The binding site on creatinine amidohydrolase from Streptosporangiaceae poses a problem of mixed chemistry. Nonpolar side chains on its helices lie among arginines, acidic residues and exposed loop backbone, so a binder has to cover hydrophobic surface without leaving the neighbouring polar groups short of partners.

Target sequence: MASRPGLADHSWTALPPSPCVLVPLGSTEQHGPHLPLHTDTTIATAVAEAAAARLRRARPDLNVLVAPAVAYGASGEHQGFPGTASIGAEALRFLLVELVRSLSGWAGRTVIVNGHGGNLRPLAAAVAHLRQEGHDVAWTPCETGDAAGTDSHAGHAETSLMLHLAPELVNMSRAEPGVSAPLAELMPGLVARGVAGVSPSGVLGDPTAASAEYGRHLLDRMAADVAGRAGHGRADGSGCLLRAEEAAWRT

Starting sequence of the 65-residue minibinder: RRIVRTRTEVDGVTYVIVKVYSDNGRLLLFYVYKADSDFDDDFDDDDFEPDYDNPNIYYYNPGII

In silico complex, binder last:
Amino acid sequence: MASRPGLADHSWTALPPSPCVLVPLGSTEQHGPHLPLHTDTTIATAVAEAAAARLRRARPDLNVLVAPAVAYGASGEHQGFPGTASIGAEALRFLLVELVRSLSGWAGRTVIVNGHGGNLRPLAAAVAHLRQEGHDVAWTPCETGDAAGTDSHAGHAETSLMLHLAPELVNMSRAEPGVSAPLAELMPGLVARGVAGVSPSGVLGDPTAASAEYGRHLLDRMAADVAGRAGHGRADGSGCLLRAEEAAWRT
Amino acid sequence: RRIVRTRTEVDGVTYVIVKVYSDNGRLLLFYVYKADSDFDDDFDDDDFEPDYDNPNIYYYNPGII
């Protein structure tokens, strides 16, 4: 409880009216030999909390609250590794539909903050379905800025973030380079054989130069991005909130 | 925008990788599907919109963890 109460810290009578609810969405899955299984959940939660702090300053009218994270996602591509606990895409889709239906009874806007790439398809499908039903829901990725797609899993960015957020759970003595080819080129192998068939250590990237200082900088940048997206509320056809510069061009 | 398609084979199965670029060359989106699936509106439609309900299509955005 660092200084800002989350949704679940309130009794029901203390809730502000029509709050904007940020729902972190993560996973429980392998993250190489050096990172904990909850890495995606920890990052999505931290980004949502930092974005909420920004929104409280810039948009106090939204009454932003961060919900408990969804800590199990669609992680089937990681199933070849012990510790991975996937609920699958179908169950995740239904979970998100029902969760948002429930939130919509009292929340103003719901924003799902996604920390795991494998969640994308069921997340986007669930949000599109819910928007067709008339619910005020959208989603956003936690973008690290890896345009080349060479740092996709348990690499430099995620390791740096975790060194900042939970250094006691990171074992840098076990951090070794994994597979750094662009994700688009790896995808057929990932579909056919899972991550275990592509990268025996489970790492897609290179964590060896990771640092807590870079993690802090990256978290701040990701939080600003999510806060901007959630603040304007404009989304594309899949319900993904537009970056601030994209939203300005589409008005 | 510009759409680039390539093919590759893994374990005897042919996959299509589709990359979607902005006019200034930035990769906006990519997806992958099996060439022999009953998915028929991906190759010849420059106005393709993602079908996130189709389990035979694997979508990824660049720069997402």
């Amino acid at each position: 409880m660092a200084s800002r109460p989350g949704l679940a810290d309130h009794s029901w009578t203390a809730l502000p009216p029509s709050p904007c609810v940020l729902v972190p969405l993560g996973s429980t899955e392998q993250h190489g030999p050096h990172l904990p299984l909850h890495t995606d959940t920890t990052i999505a939660t931290a980004v949502a909390e930092a974005a909420a702090a920004r929104l409280r300053r810039a948009r106090p009218d939204l009454n932003v609250l961060v919900a408990p994270a969804v800590a199990y996602g669609a992680s089937g591509e990681h199933q070849g590794f012990p510790g991975t606990a996937s609920i699958g895409a179908e169950a995740l889709r239904f979970l998100l539909v029902e969760l948002v239906r429930s939130l919509s009874g009292w929340a103003g806007r719901t924003v799902i903050v996604n920390g795991h790439g494998g969640n994308l398809r069921p997340l986007a499908a669930a949000v599109a379905h819910l928007r067709q039903e008339g619910h005020d829901v959208a989603w956003t990725p936690c973008e690290t800025g890896d345009a080349a797609g060479t740092d996709s899993h348990a690499g430099h960015a995620e390791t740096s973030l975790m060194l900042h957020l939970a250094p006691e759970l990171v074992n840098m003595s076990r951090a070794e380079p994994g597979v750094s080819a662009p994700l688009a080129e790896l995808m057929p192998g990932l579909v056919a054989r899972g991550v275990a068939g592509v990268s025996p250590s489970g790492v897609l990237g290179d964590p060896t130069a990771a640092s807590a200082e870079y993690g802090r900088h990256l978290l701040d940048r990701m939080a600003a991005d999510v806060a901007g997206r959630a603040g304007h509320g404009r989304a594309d056809g899949s319900g993904c909130l537009l970056r601030a510069e994209e939203a300005a061009w589409r008005t | 925008r510009r759409i680039v398609r390539t093919r590759t084979e893994v374990d005897g199965v042919t996959y299509v990788i589709v990359k979607v670029y902005s006019d200034n060359g930035r990769l906006l989106l990519f997806y992958v599907y099996k060439a022999d699936s009953d998915f028929d509106d991906d190759f010849d439609d420059d106005d393709f919109e993602p079908d996130y309900d189709n389990p035979n299509i694997y979508y990824y955005n660049p720069g997402i963890i």

All structures and binding changes come from a model's assessment of each predicted interface, not from measurement. In the starting complex, the binder's four strands lie against the target helix spanning Leu183 to Arg193, and a binder loop reaches the helix around target Arg121. Each mutant is made from, and compared with, the parent sequence, meaning the best binder design up to that point.

## Mutant 1: Lys19 and Ile57

With alanine in place of both Lys19 and Ile57, computed binding goes down. In the parent, Lys19 on strand 2 only grazes target Ala184, and loop residue Ile57 only grazes target Arg121. Such light contacts do not explain the loss, and the model cannot place the mutant reliably. Neither replacement is kept.

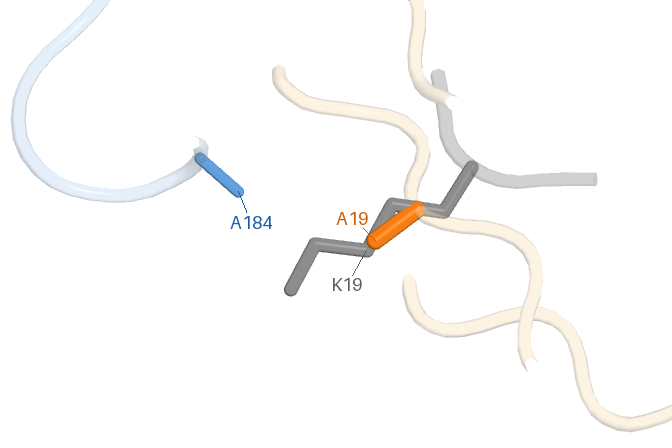
Alanine in place of Lys19 near target Ala184, with the old side chain in gray, the new one in orange and the target in blue. In every panel, a dashed line is a polar contact in that particular model; only those that persist from model to model count as bonds in the text.

## Mutant 2: Ile17 and Ile64

Lysine in place of Ile17, together with methionine in place of Ile64, leaves predicted binding about the same. On strand 2, the lysine stays against target Pro188 and exchanges contact with Ala184 for a salt bridge to Glu185. In the binder's tail, the methionine reaches target Leu120 and Pro141, while binder Val32 loses target Met187. Gains and losses may cancel, and the parent sequence stands.

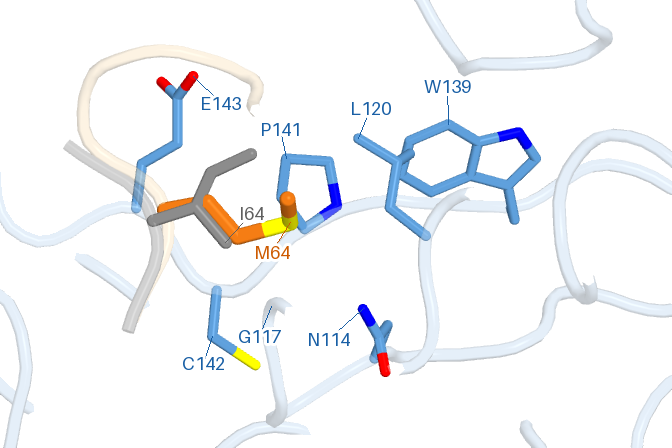
Methionine in place of Ile64, with target residues including Gly117, Leu120, Pro141 and Cys142.

## Mutant 3: Arg26 and Tyr52

A mutant with serine in place of Arg26 and isoleucine in place of Tyr52 ranks about level with the parent. Both positions are in loops. Serine gives up a salt bridge to target Glu246 but also removes a positive charge near target Arg243. Isoleucine keeps only Ala124 from the tyrosine's broad footprint on the target, though a new backbone hydrogen bond from binder Ile57 to target Arg121 may compensate. The pair is not carried forward.

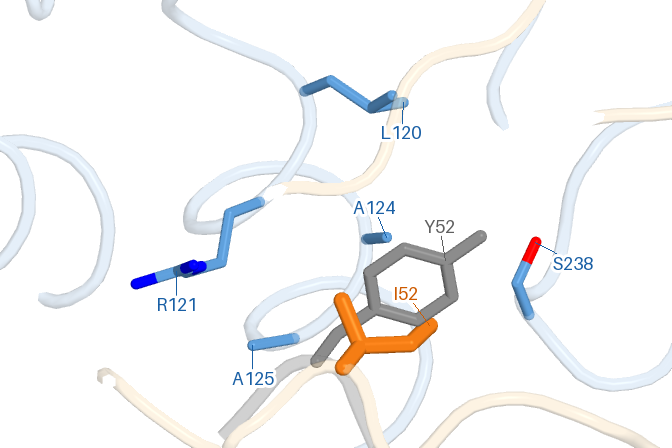
Isoleucine in place of Tyr52, beside target Leu120, Arg121, Ala124, Ala125 and Ser238.

## Mutant 4: Leu28 and Tyr60

Tyrosine in place of Leu28 and tryptophan in place of Tyr60 are together predicted to strengthen binding. On strand 4, the tryptophan retains target Leu183 and Met187 and extends onto Gly117 and Gly118, where the absence of side chains leaves room for a broad ring. Position 28, on strand 3, has no stable contact before or after, while binder Tyr52 and Tyr59 gain interactions with target Arg121. The larger ring is a plausible cause, but its effect is not isolated. Both replacements enter the parent sequence.

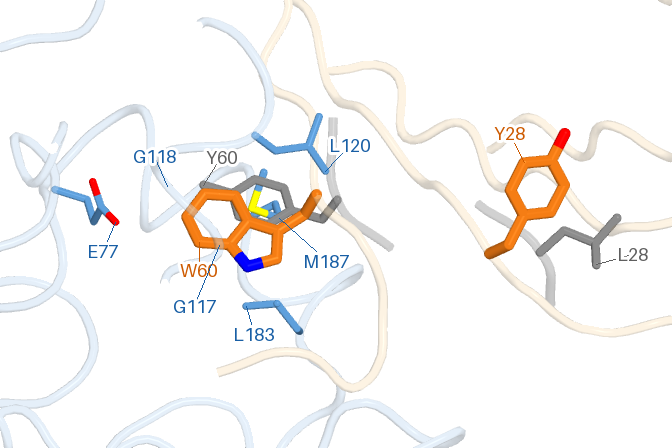
Tryptophan in place of Tyr60 and tyrosine in place of Leu28, with target residues including Gly117, Gly118, Leu183 and Met187.

## Mutant 5: Asp53 and Pro55

With leucine in place of Asp53 and alanine in place of Pro55, the design is less likely to bind, by the model. Loop position 53 trades a salt bridge with target Arg93 for nonpolar contact with Ala125, while position 55 remains at the fringe of target Arg121. Binder Tyr52 also loses its hold on that arginine, suggesting that the loop sits less well. Both replacements are dropped.

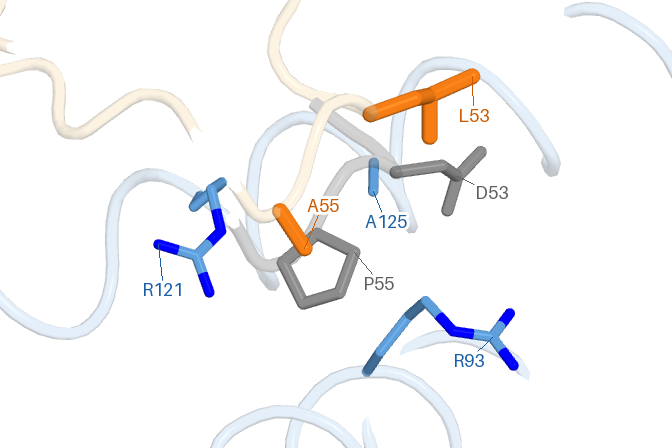
Leucine in place of Asp53 and alanine in place of Pro55, near target Arg93, Arg121 and Ala125.

## Mutant 6: Ile17

Histidine in place of Ile17 is predicted to diminish binding sharply. The isoleucine rests on target Pro188, and the mutant has no dependable docked position. Since lysine is tolerated here in mutant 2, albeit with a second replacement, polarity alone is an unlikely cause. A rigid polar ring may fit poorly where an aliphatic chain can lie against the proline. Ile17 stays.

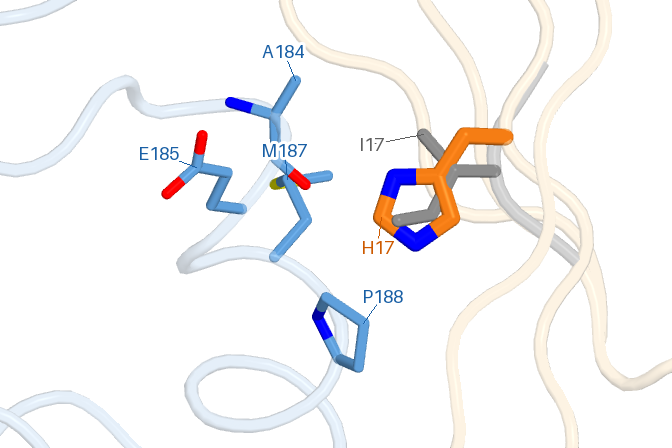
Histidine in place of Ile17, with target Ala184, Glu185, Met187 and Pro188.

## Mutant 7: Val32 and Trp60

The mutant carrying leucine in place of both Val32 and Trp60 ranks far lower. In the parent, Val32 on strand 3 meets target Met187 and Pro188, and Trp60 spans target Gly117, Gly118, Leu183 and Met187. The model finds no convincing complex for the mutant. Leucine preserves hydrophobicity, so size or shape probably matters at one or both positions. The parent is retained.

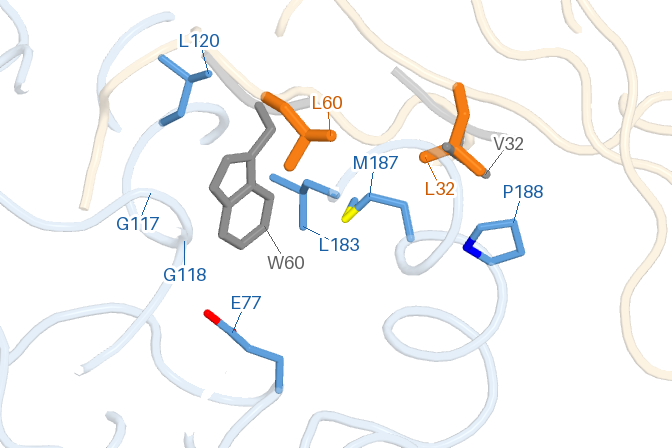
Leucine in place of Trp60 and Val32, with target residues including Gly117, Gly118, Leu183, Met187 and Pro188.

## Mutant 8: Tyr58 and Ile65

Computed binding holds roughly steady with valine in place of Tyr58 and arginine in place of Ile65. The valine, on strand 4, keeps target Val191 and adds Met187. The terminal arginine preserves the isoleucine's contacts, forms salt bridges with target Asp40 and Glu158, and hydrogen-bonds to the backbone of target Gly115. Elsewhere, binder Tyr52 and Tyr59 lose interactions with target Arg121, which may offset these gains. Neither replacement is adopted.

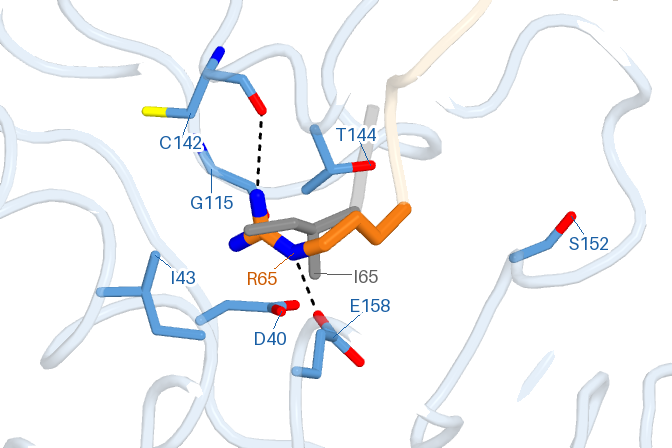
Arginine in place of Ile65, with target residues including Asp40, Ile43, Gly115 and Glu158.

## Mutant 9: Arg1

Methionine in place of Arg1 is predicted to boost binding. Neither side chain makes a lasting contact with the target from this N-terminal position, so the contacts offer no explanation. Met1 joins the parent sequence.

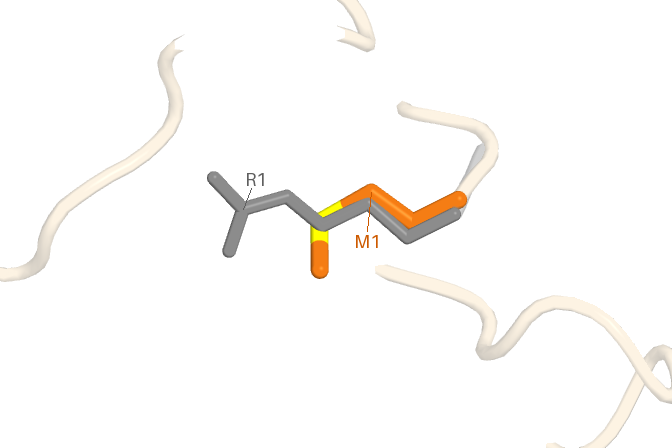
Methionine in place of Arg1, with no target residue near enough to be drawn.

## Mutant 10: Tyr59

With methionine in place of Tyr59, the design ranks lower. The tyrosine on strand 4 lies against target Leu120 and Arg121, whereas methionine reaches only the leucine, and binder Tyr52 also loses its packing against the arginine. An aromatic ring may support the arginine better than a flexible chain does. Despite new contacts elsewhere with target Leu242 and Trp249, the replacement is discarded.

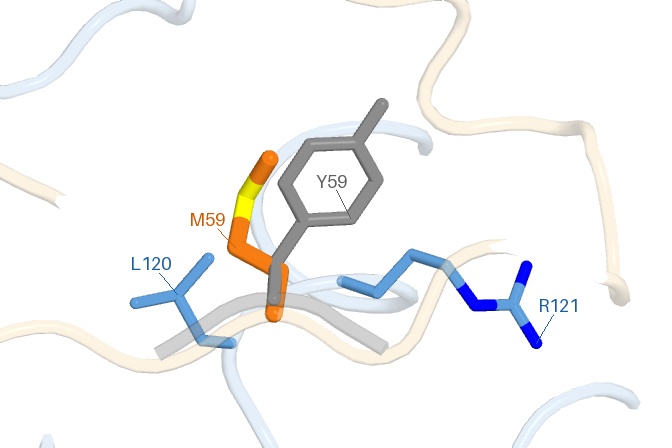
Methionine in place of Tyr59, beside target Leu120 and Arg121.

## Mutant 11: Phe30 and Pro55

Arginine in place of Phe30, combined with isoleucine in place of Pro55, is predicted to weaken binding greatly. Phe30 on strand 3 covers target Leu183, Ala184 and Met187, while Pro55 merely brushes target Arg121. The mutant's position on the target is uncertain. Burying a charge on that nonpolar patch is a likely cost, although the loss of the loop proline could contribute. The parent is unchanged.

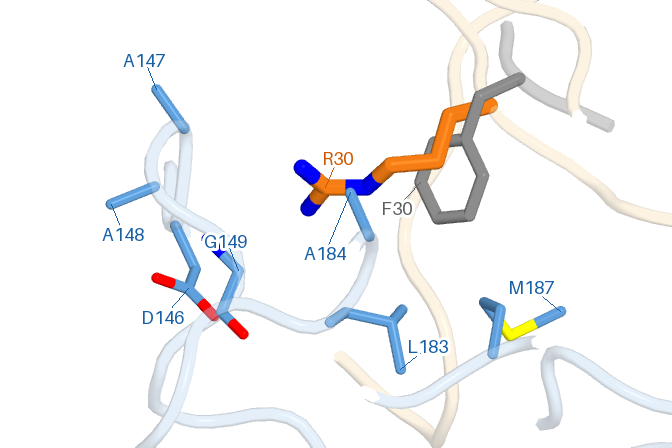
Arginine in place of Phe30, with target residues including Asp146, Leu183, Ala184 and Met187.

## Mutant 12: Ser22 and Phe30

With leucine in place of both Ser22 and Phe30, computed binding goes up. Leu30 covers the same target patch as phenylalanine, so a ring appears unnecessary there. Loop position 22, previously without a stable partner, now lies against target Glu246 and Trp249, and binder Met1 also meets that tryptophan. The added nonpolar contact may help, but the two replacements cannot be credited separately. Both are carried forward.

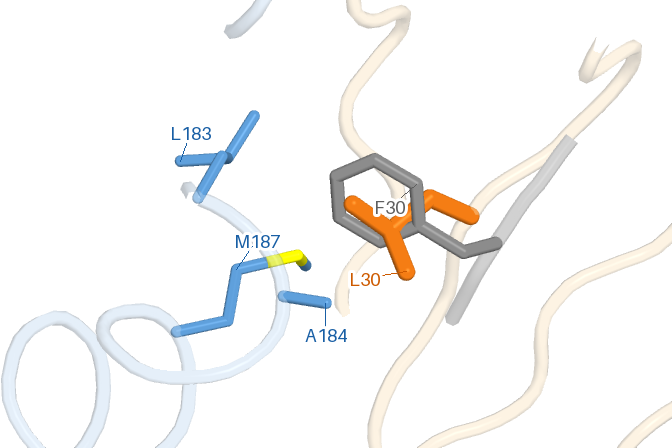
Leucine in place of Phe30, against target Leu183, Ala184 and Met187.

## Mutant 13: Ser37 and Ile64

Threonine in place of Ser37 and alanine in place of Ile64 make the design more likely to bind, by the model. Loop position 37 has no settled target contact in either form. Ile64 only skims the target, whereas alanine sits against target Glu143. Binder Ile65 shifts its backbone hydrogen bond from target Gly117 to Cys142, and binder Asn61 gains target Trp139. A smaller residue may let the tail settle differently, though it is not tested alone. The parent sequence takes both replacements.

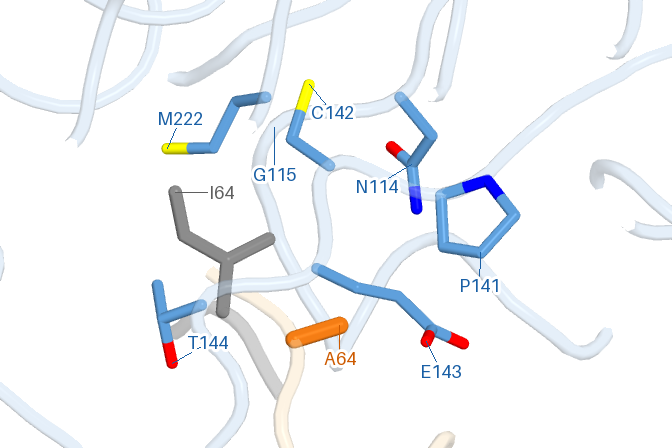
Alanine in place of Ile64, with target residues including Asn114, Gly115, Cys142 and Glu143.

## Mutant 14: Asp23 and Tyr52

With lysine in place of Asp23 and glutamate in place of Tyr52, computed binding falls steeply. Loop residue Asp23 has only a glancing contact with target Trp249, but Tyr52 covers target Leu120, Arg121, Ala124, Ala125 and Ser238. No reliable complex emerges for the mutant. A carboxylate probably suits this largely nonpolar surface poorly, though the charge reversal at position 23 may also count. Neither replacement is kept.

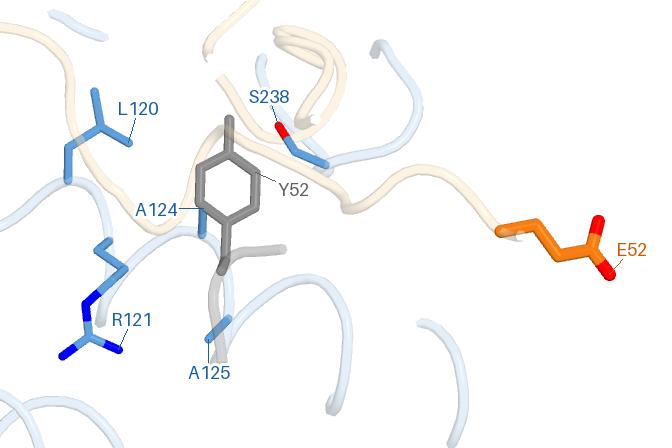
Glutamate in place of Tyr52, with the mutant laid onto the parent's pose beside target Leu120, Arg121, Ala124, Ala125 and Ser238.

## Mutant 15: Val10 and Tyr28

Tyrosine in place of Val10 and lysine in place of Tyr28 have little net effect on predicted binding. On strand 1, the tyrosine extends beyond target Pro188 to Gly189, Ala192 and Arg193, hydrogen-bonding to the last. The lysine turns a hydrogen bond with target Asp236 into a salt bridge. Binder Thr8 and Asn61 lose target Pro188 and Trp139, respectively, perhaps balancing the gains. The parent remains as it is.

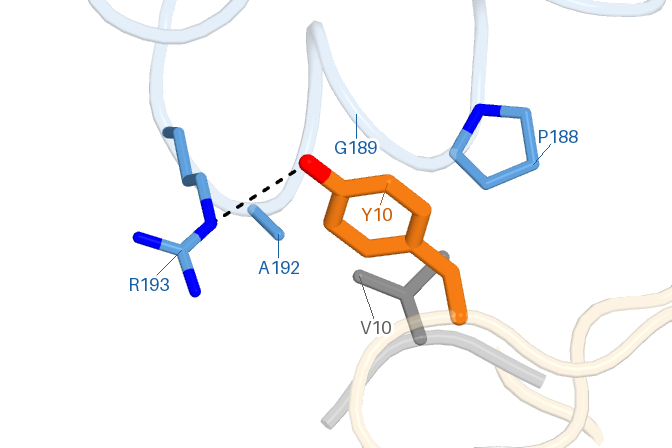
Tyrosine in place of Val10, beside target Pro188, Gly189, Ala192 and Arg193.

## Mutant 16: Tyr52

Alanine in place of Tyr52 ranks much lower than the parent. It keeps target Ala124 and Ala125 but loses Leu120, Arg121 and Ser238, along with the backbone hydrogen bond to the arginine. Binder Asn24 and Ile65 also lose contacts. Because isoleucine is tolerated in mutant 3, with an earlier parent and a second replacement, the position may need hydrophobic bulk more than tyrosine specifically. Tyr52 is retained.

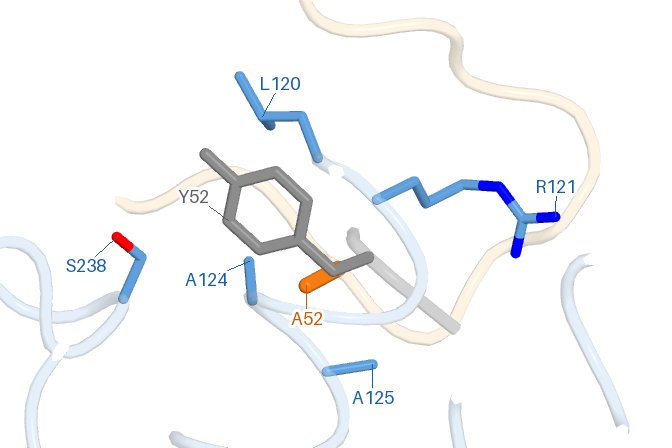
Alanine in place of Tyr52, with target Leu120, Arg121, Ala124, Ala125 and Ser238.

## The resulting design and its interface

The best design overall is mutant 13, which ranks far higher than the start and has a confidently predicted interface. Its new residues are Met1, Leu22, Tyr28, Leu30, Thr37, Trp60 and Ala64.

Final sequence: MRIVRTRTEVDGVTYVIVKVYLDNGRLYLLYVYKADTDFDDDFDDDDFEPDYDNPNIYYWNPGAI

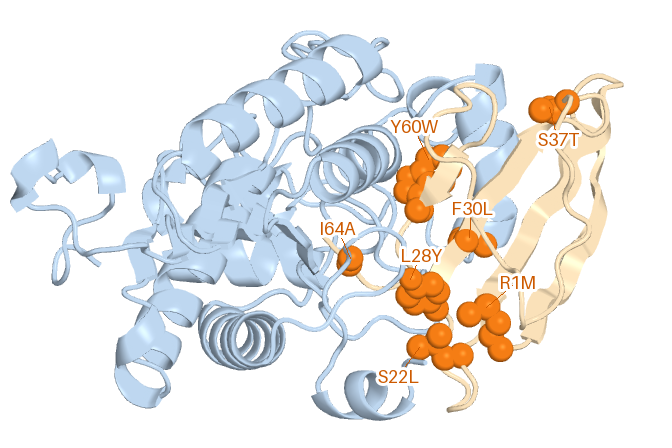
The whole final complex, with the target in pale blue, the binder in pale orange and the side chains that differ from the start as orange spheres.

The predictions favor a closely fitted nonpolar sheet face over target Leu183, Met187, Pro188 and Val191. On the binder, this means an aliphatic chain at position 17, a hydrophobic residue such as leucine at 30, valine at 32 and a large aromatic ring at 60. Around target Arg121, they favor hydrophobic bulk at binder position 52 and tyrosine at 59, with aspartate at 53 to pair with target Arg93. At the edges, they favor methionine at position 1 and, on the evidence of paired replacements, leucine at 22 near target Trp249 and a small residue at 64.

The predictions argue against histidine at 17, alanine at 52 and methionine at 59. Paired replacements also caution against a charge at 30 or 52 and against leucine at both 32 and 60. Extra salt bridges bring no net predicted gain in these mutants, each time coming with lost contacts elsewhere, so the predictions favor preserving the fit on both target helices first.